Nanobody mutants against a Campylobacter formyltransferase domain-containing protein

The target is a formyltransferase domain-containing protein from Campylobacter, possibly just one domain of it.

Target sequence: MNEVKEIFVSIGRDDINESMGSLLSCGVIDSMDIMALVSAIENRYKKSLDAQFITRDSFESFEAIKDMIDRAFGS

Starting nanobody, numbered sequentially rather than by an antibody scheme: QLQLVESGGGLVQAGGSMRLSCAASGSVRNAAMGWHRQAPGKQRELVAAIKGDLTKYDDSVKGRFTISRDNTKNTVYLQMNSLKVEDTAVYYCARREFVGDFLVAYWGQGTQVTVSS

Co-folded model of the target and the binder:
Amino acid sequence: MNEVKEIFVSIGRDDINESMGSLLSCGVIDSMDIMALVSAIENRYKKSLDAQFITRDSFESFEAIKDMIDRAFGS
Amino acid sequence: QLQLVESGGGLVQAGGSMRLSCAASGSVRNAAMGWHRQAPGKQRELVAAIKGDLTKYDDSVKGRFTISRDNTKNTVYLQMNSLKVEDTAVYYCARREFVGDFLVAYWGQGTQVTVSS
Repeated sequence: MNEVKEIFVSIGRDDINESMGSLLSCGVIDSMDIMALVSAIENRYKKSLDAQFITRDSFESFEAIKDMIDRAFGS
Repeated sequence: QLQLVESGGGLVQAGGSMRLSCAASGSVRNAAMGWHRQAPGKQRELVAAIKGDLTKYDDSVKGRFTISRDNTKNTVYLQMNSLKVEDTAVYYCARREFVGDFLVAYWGQGTQVTVSS
């Protein structure tokens, strides 16, 4: 879970932590934050994040982001 | 269909300046717009983003690059100052917006920026 926190910090959002939920649906993050997050994730893992994995639900929590990364890049 | 067309690239000496333009076929007022770049053999990386009055920059370009928007021309700009050889890349304009449950990205064709020493 530290890797998701590090990713948020890298895009200037050190105000976001793993206890938070409903990040997108409550407006804590927006599409500009997601543009930055996708870029940071792709560069951290050196892989392209397929559009099929980039959904509203993917960005609602640290756990959702971690699950998206695992589904897209690992198994 | 939304279209993004980049212009303004070319050859520039290190230490020089250049301004890129991204003309959109629709409004850019409240859109998440960004400039990405891809150097040969590297992943495409976000350089700068703008939405409303908010801006975001990669650390490698802070203080040197400025993103801006002209809502009346539906155009987004990237002012690049103090250019370095490592800034050499194809620069892409991008827009992200939700279509249903998906965050869709629209990309321009890219404009080459070459910084020579």

All structures and binding changes here are computed predictions, unconfirmed by measurement.

Is the G34→F mutant a stronger binder than the parent sequence, meaning the best design so far? No, it is predicted to be far weaker. G34 in CDR1 only grazes the target's M35, and with phenylalanine no reliable bound arrangement emerges. There is probably no room for a ring here, and the starting nanobody remains the parent.

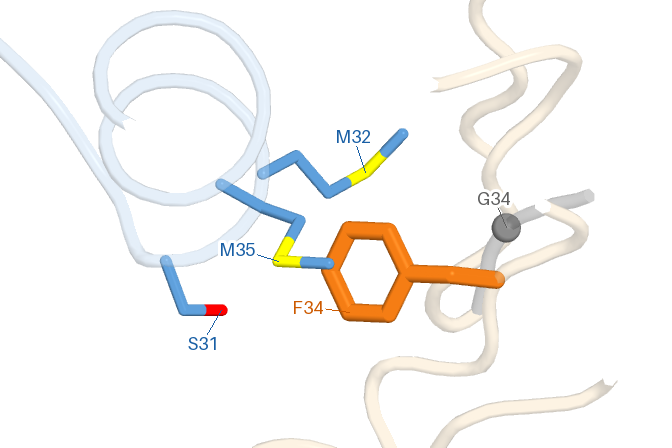
G34→F beside target S31, M32 and M35, with the old side chain gray, the new one orange and target residues blue. In every panel, a dashed line is a polar contact in that particular model; a bond that most other predictions lack is treated as absent in the text.

Is the K56→Y mutant worse at binding than the parent sequence? No, it is predicted to be better, and it becomes the new parent. In CDR2, lysine hydrogen-bonds to the backbone of target I11 and rests against target A36. Tyrosine instead lies against I11, while binder L103 gains contact with target S31. An aromatic face may suit this nonpolar spot better than a flexible, charged chain.

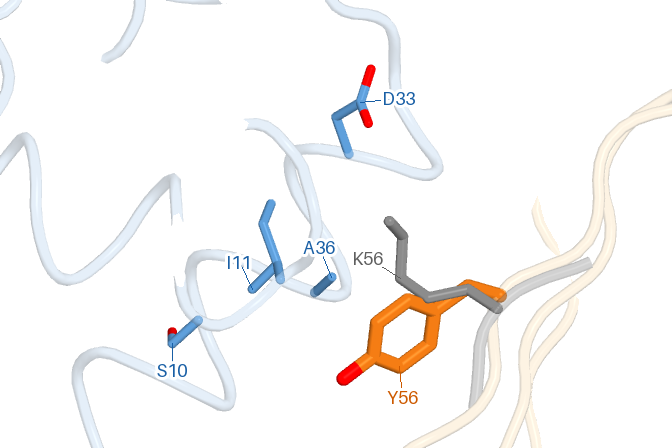
K56→Y with target S10, I11, D33 and A36.

Suppose D101→L is introduced. What happens to binding? Little change is predicted, so the parent stays. Both residues at this CDR3 position form a backbone-to-backbone hydrogen bond with target R56. Such a bond needs no particular side chain, which may explain the tolerance.

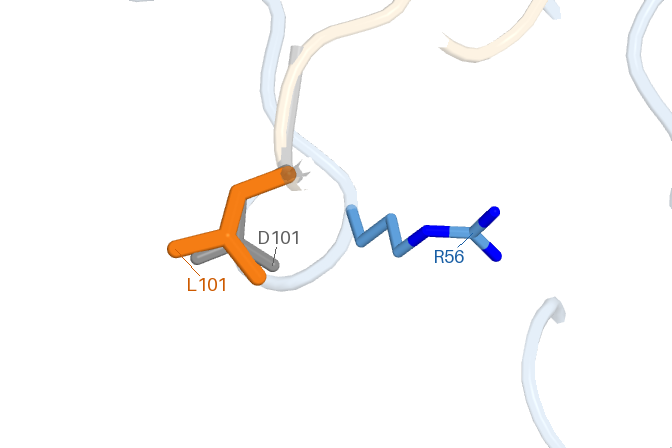
D101→L next to target R56.

Does the A49→Y mutant bind more strongly than the parent sequence? No, its predicted binding is much weaker. The small A49 side chain in CDR2 sits against target M32, whereas the mutant cannot be placed on the target with confidence. Tyrosine probably takes space that the methionine needs.

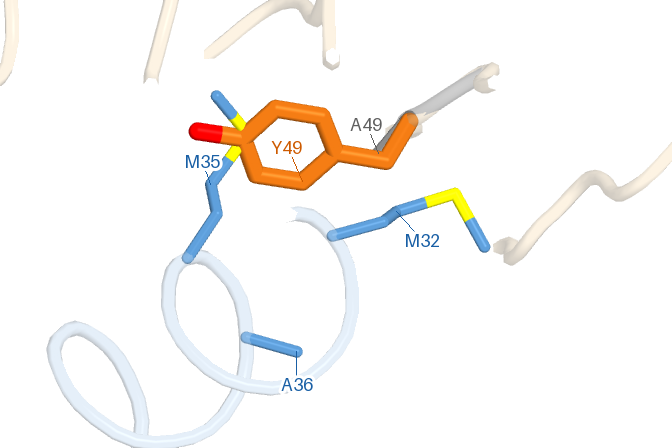
A49→Y laid onto the earlier design's pose, with target M32, M35 and A36.

Is the A32→S mutant a poorer binder than the parent sequence? No, it is computed to be equivalent, and it is not kept. Alanine in CDR1 contacts target S31 and M32, while serine retains only S31. Binder Y56 gains contact with target A36, but hydrogen bonds from binder Q43 to target E42 and binder K51 to target S31 disappear. Serine seems small enough to fit.

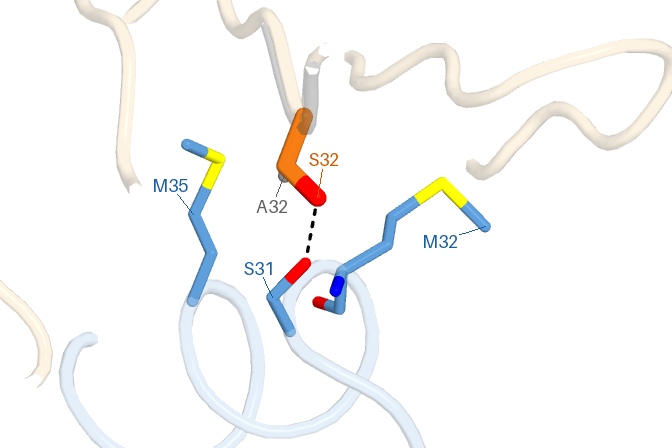
A32→S near target S31, M32 and M35.

What happens if R95→L is introduced? Binding is predicted to weaken. Arginine and leucine at this CDR3 position both merely brush target M35, although binder L103 loses its contact with target S31. Such small differences do not clearly explain the drop.

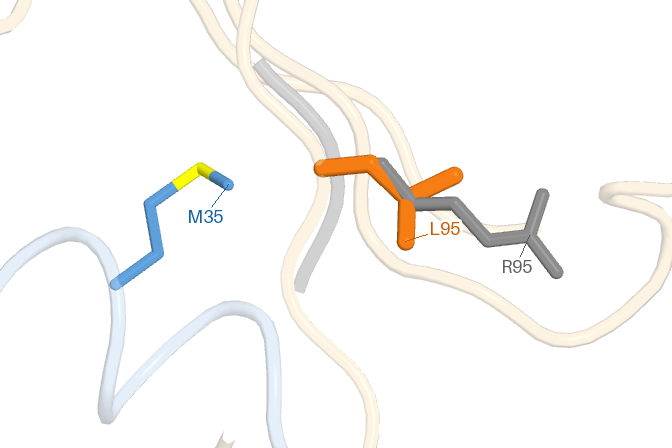
R95→L beside target M35.

Is the F102→H mutant a stronger binder than the parent sequence? No, the prediction is about the same, so F102 stays. Both rings in CDR3 lie against target Q52 and T55, polar neighbours that apparently accept histidine as readily as phenylalanine.

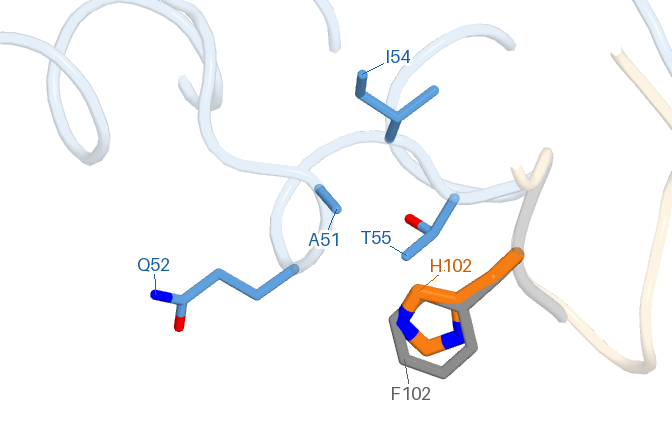
F102→H with target A51, Q52, I54 and T55.

Does the A32→W mutant bind less well than the parent sequence? Yes, it is predicted to be far worse. Tryptophan keeps alanine's contact with target M32 but trades S31 for M35. Binder H36 loses its own contact with M35, and binder Q43 and R44 lose hydrogen bonds to target E42 and N43. New contacts from binder Q43 and Y56 to target K46 and A36 do not compensate. Since serine is tolerated, bulk is the likely problem.

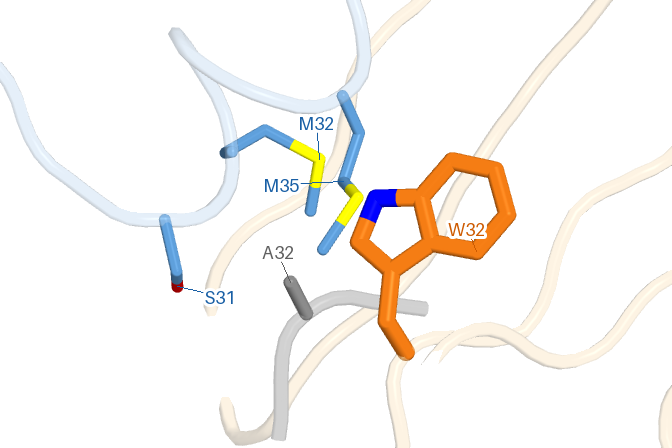
A32→W near target S31, M32 and M35.

Suppose the binder carries K51→H. How does binding respond? It is expected to weaken greatly. Lysine in CDR2 forms a salt bridge with target D30, hydrogen-bonds to S31 and leans on M32. Histidine, shorter and mostly uncharged, keeps the latter two contacts but not the bridge. Binder A32 and H36 also lose their hold on target S31, M32 and M35, though binder R96 gains target V38. The charge pair may help seat the surrounding interface.

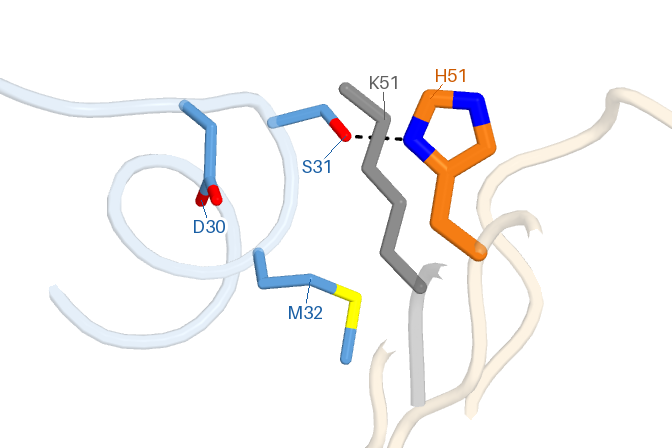
K51→H with target D30, S31 and M32.

Is the K51→V mutant a tighter binder than the parent sequence? No, it is modelled as far weaker. All of lysine's contacts vanish, and the nanobody shifts so that valine meets target M35 and A36. Binder A32 moves from target S31 and M32 to M35, binder H36 leaves M35, and both H36 and binder R44 hydrogen-bond to target S48. Both replacements of K51 lose the salt bridge, suggesting a need for a long, positive side chain.

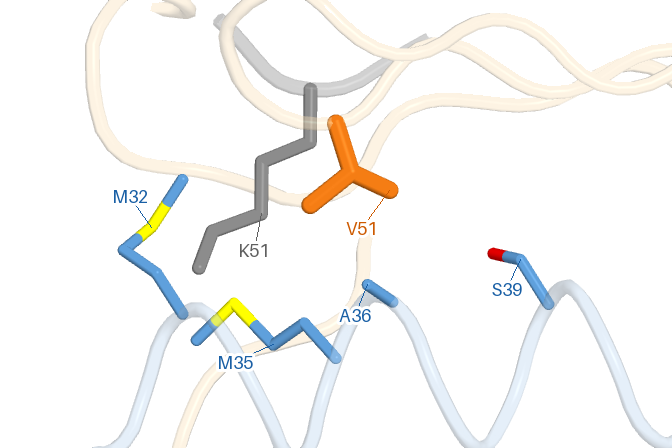
K51→V with the old binder laid onto the new pose, showing target M32, M35, A36 and S39.

Is the L103→D mutant worse at binding than the parent sequence? Yes, much worse by prediction. Leucine in CDR3 nestles against target S31, I34 and I54, and its backbone hydrogen-bonds to that of I54. Aspartate yields no dependable complex, plausibly because burying a charge beside two isoleucines is costly.

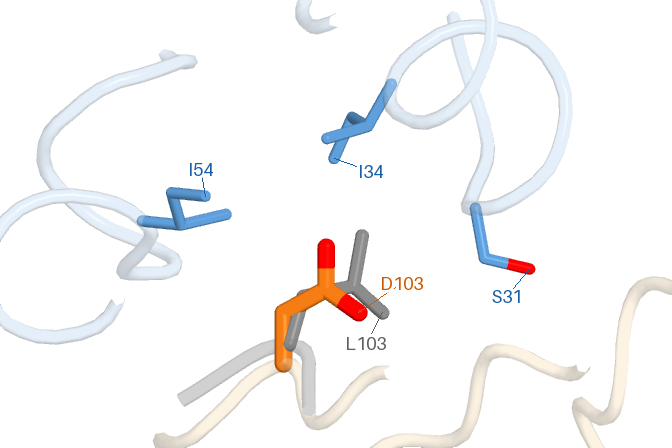
L103→D laid onto the earlier design's pose, with target S31, I34 and I54.

What does introducing A49→V do to binding? It is predicted to weaken sharply. Where alanine fits against target M32, valine gives no trustworthy placement of the nanobody. With both valine and tyrosine faring so poorly, even a modest increase in size appears too much.

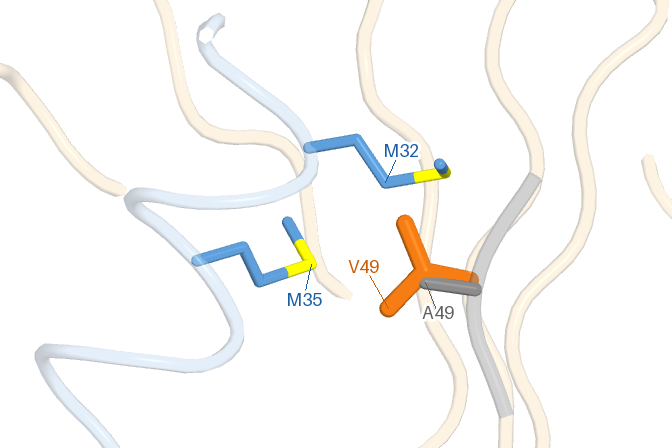
A49→V beside target M32 and M35.

Does the R95→D mutant bind more strongly than the parent sequence? No, it is computed to be weaker. Arginine's faint touch on target M35 gives way to no consistent contact. Binder Q43 loses its hydrogen bond to target E42, and binder L103 parts from target S31. Charge reversal may hurt against this acidic target, but neutral leucine also scores as a loss, so removing arginine may be what matters.

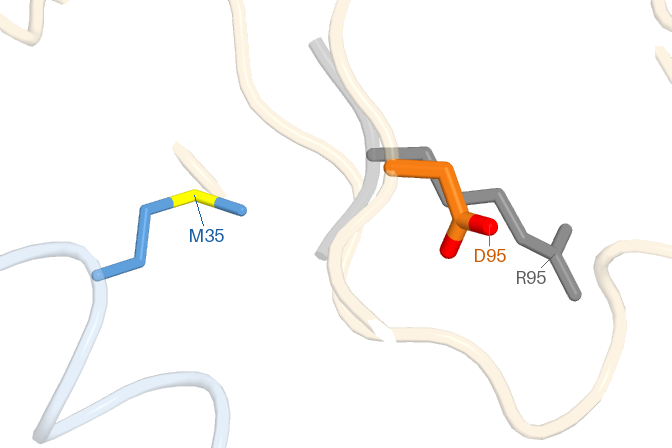
R95→D near target M35.

Is the L54→Q mutant a poorer binder than the parent sequence? No, it is predicted to be better, and the parent now carries K56→Y + L54→Q. Leucine in CDR2 skims target M32, while glutamine skims both D30 and M32. Binder K51 loses its hydrogen bond to target S31. A polar side chain may be more comfortable at this edge, but the contacts do not account for the gain.

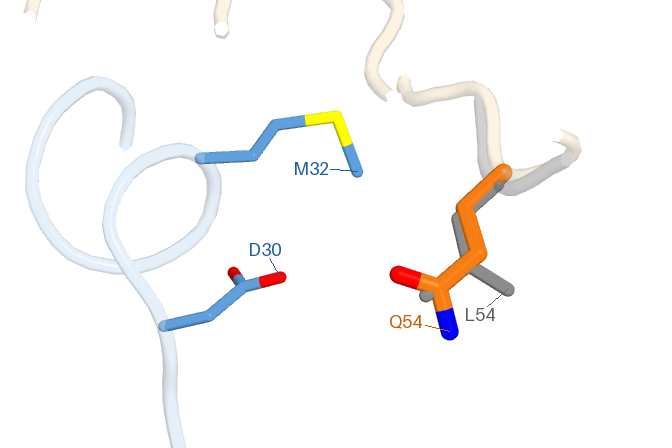
L54→Q with target D30 and M32.

Suppose R95→Y is introduced. What happens to binding? It is expected to weaken. Like arginine, tyrosine hardly reaches target M35. Binder Y56 picks up target M32, while binder L103 loses target S31. The ring appears to offer little in exchange for arginine.

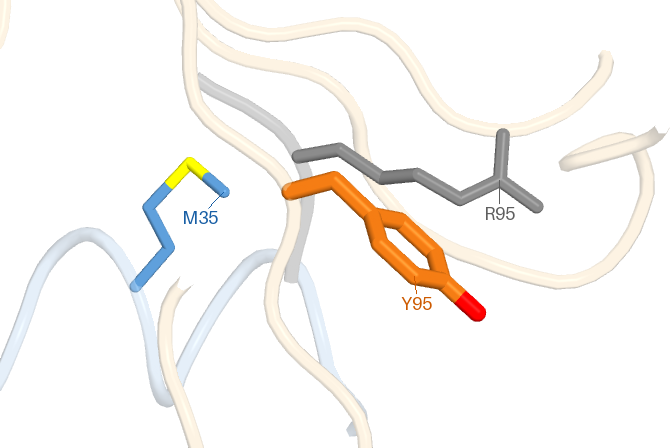
R95→Y next to target M35.

Is the F98→W mutant a stronger binder than the parent sequence? Yes, it is predicted to be far stronger, and the mutation is carried forward. In the parent, this CDR3 phenylalanine rests on target L24 and R56. Tryptophan keeps both and adds target I34 and T55, so its larger ring system probably fills this partly hydrophobic patch more completely.

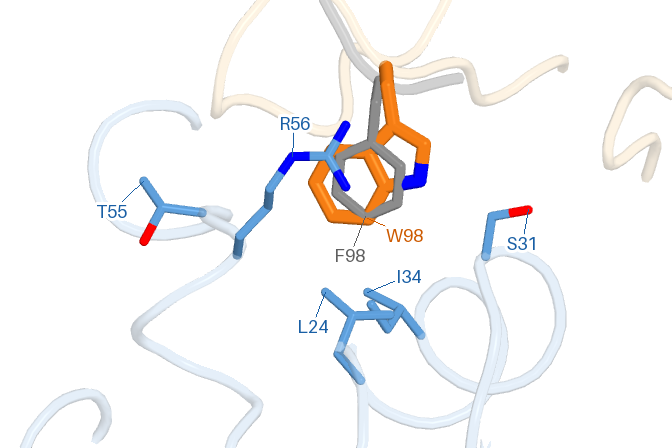
F98→W among target L24, S31, I34, T55 and R56.

Is the R95→W mutant worse at binding than the parent sequence? Yes, it is predicted to be worse. Tryptophan makes no lasting contact with the target, not even arginine's light touch on M35. Direct contacts explain little here, but every replacement tried removes a positive charge, so R95 may aid long-range attraction or support the shape of CDR3.

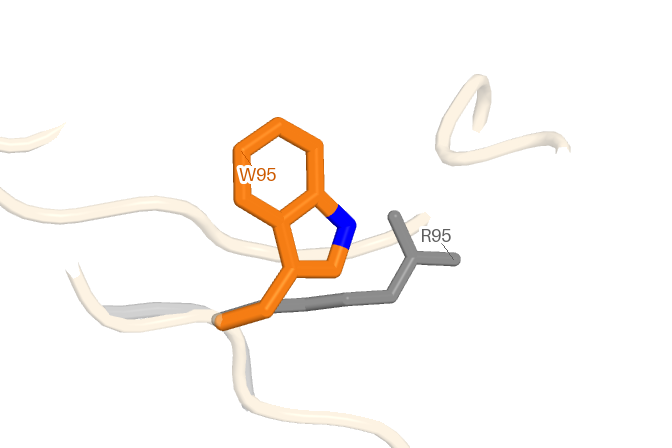
R95→W, with no target residue close enough to be drawn.

The best design overall carries L54→Q + K56→Y + F98→W. It is predicted to bind far better than the starting nanobody, and its interface is modelled with confidence.

Final sequence: QLQLVESGGGLVQAGGSMRLSCAASGSVRNAAMGWHRQAPGKQRELVAAIKGDQTYYDDSVKGRFTISRDNTKNTVYLQMNSLKVEDTAVYYCARREWVGDFLVAYWGQGTQVTVSS

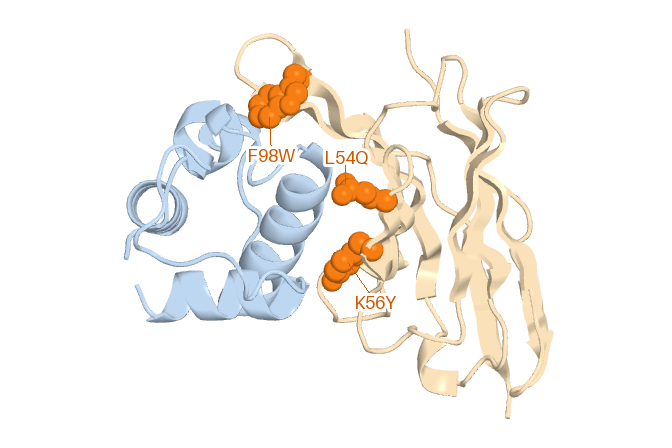
The whole final complex, with the target pale blue, the binder pale orange and side chains that differ from the start as orange spheres.

What does this target want from a binder? The predictions favor a close fit around its helical M32 and M35, supplied by binder A32, H36, L46, A49 and R96, with small residues at binder positions 32, 34 and 49. In CDR2 they favor lysine at 51 to pair with target D30, glutamine over leucine at 54, and tyrosine at 56 against target I11. In CDR3 they favor arginine at 95, tryptophan at 98 across target L24, I34, T55 and R56, and hydrophobic leucine at 103, alongside backbone hydrogen bonds to target I54 and R56.

Binder positions 101 and 102 each tolerate the one substitution tried. The changes to avoid, by these predictions, are added bulk at 32, 34 or 49, loss of the positive side chain at 51 or 95, and a negative charge at 103.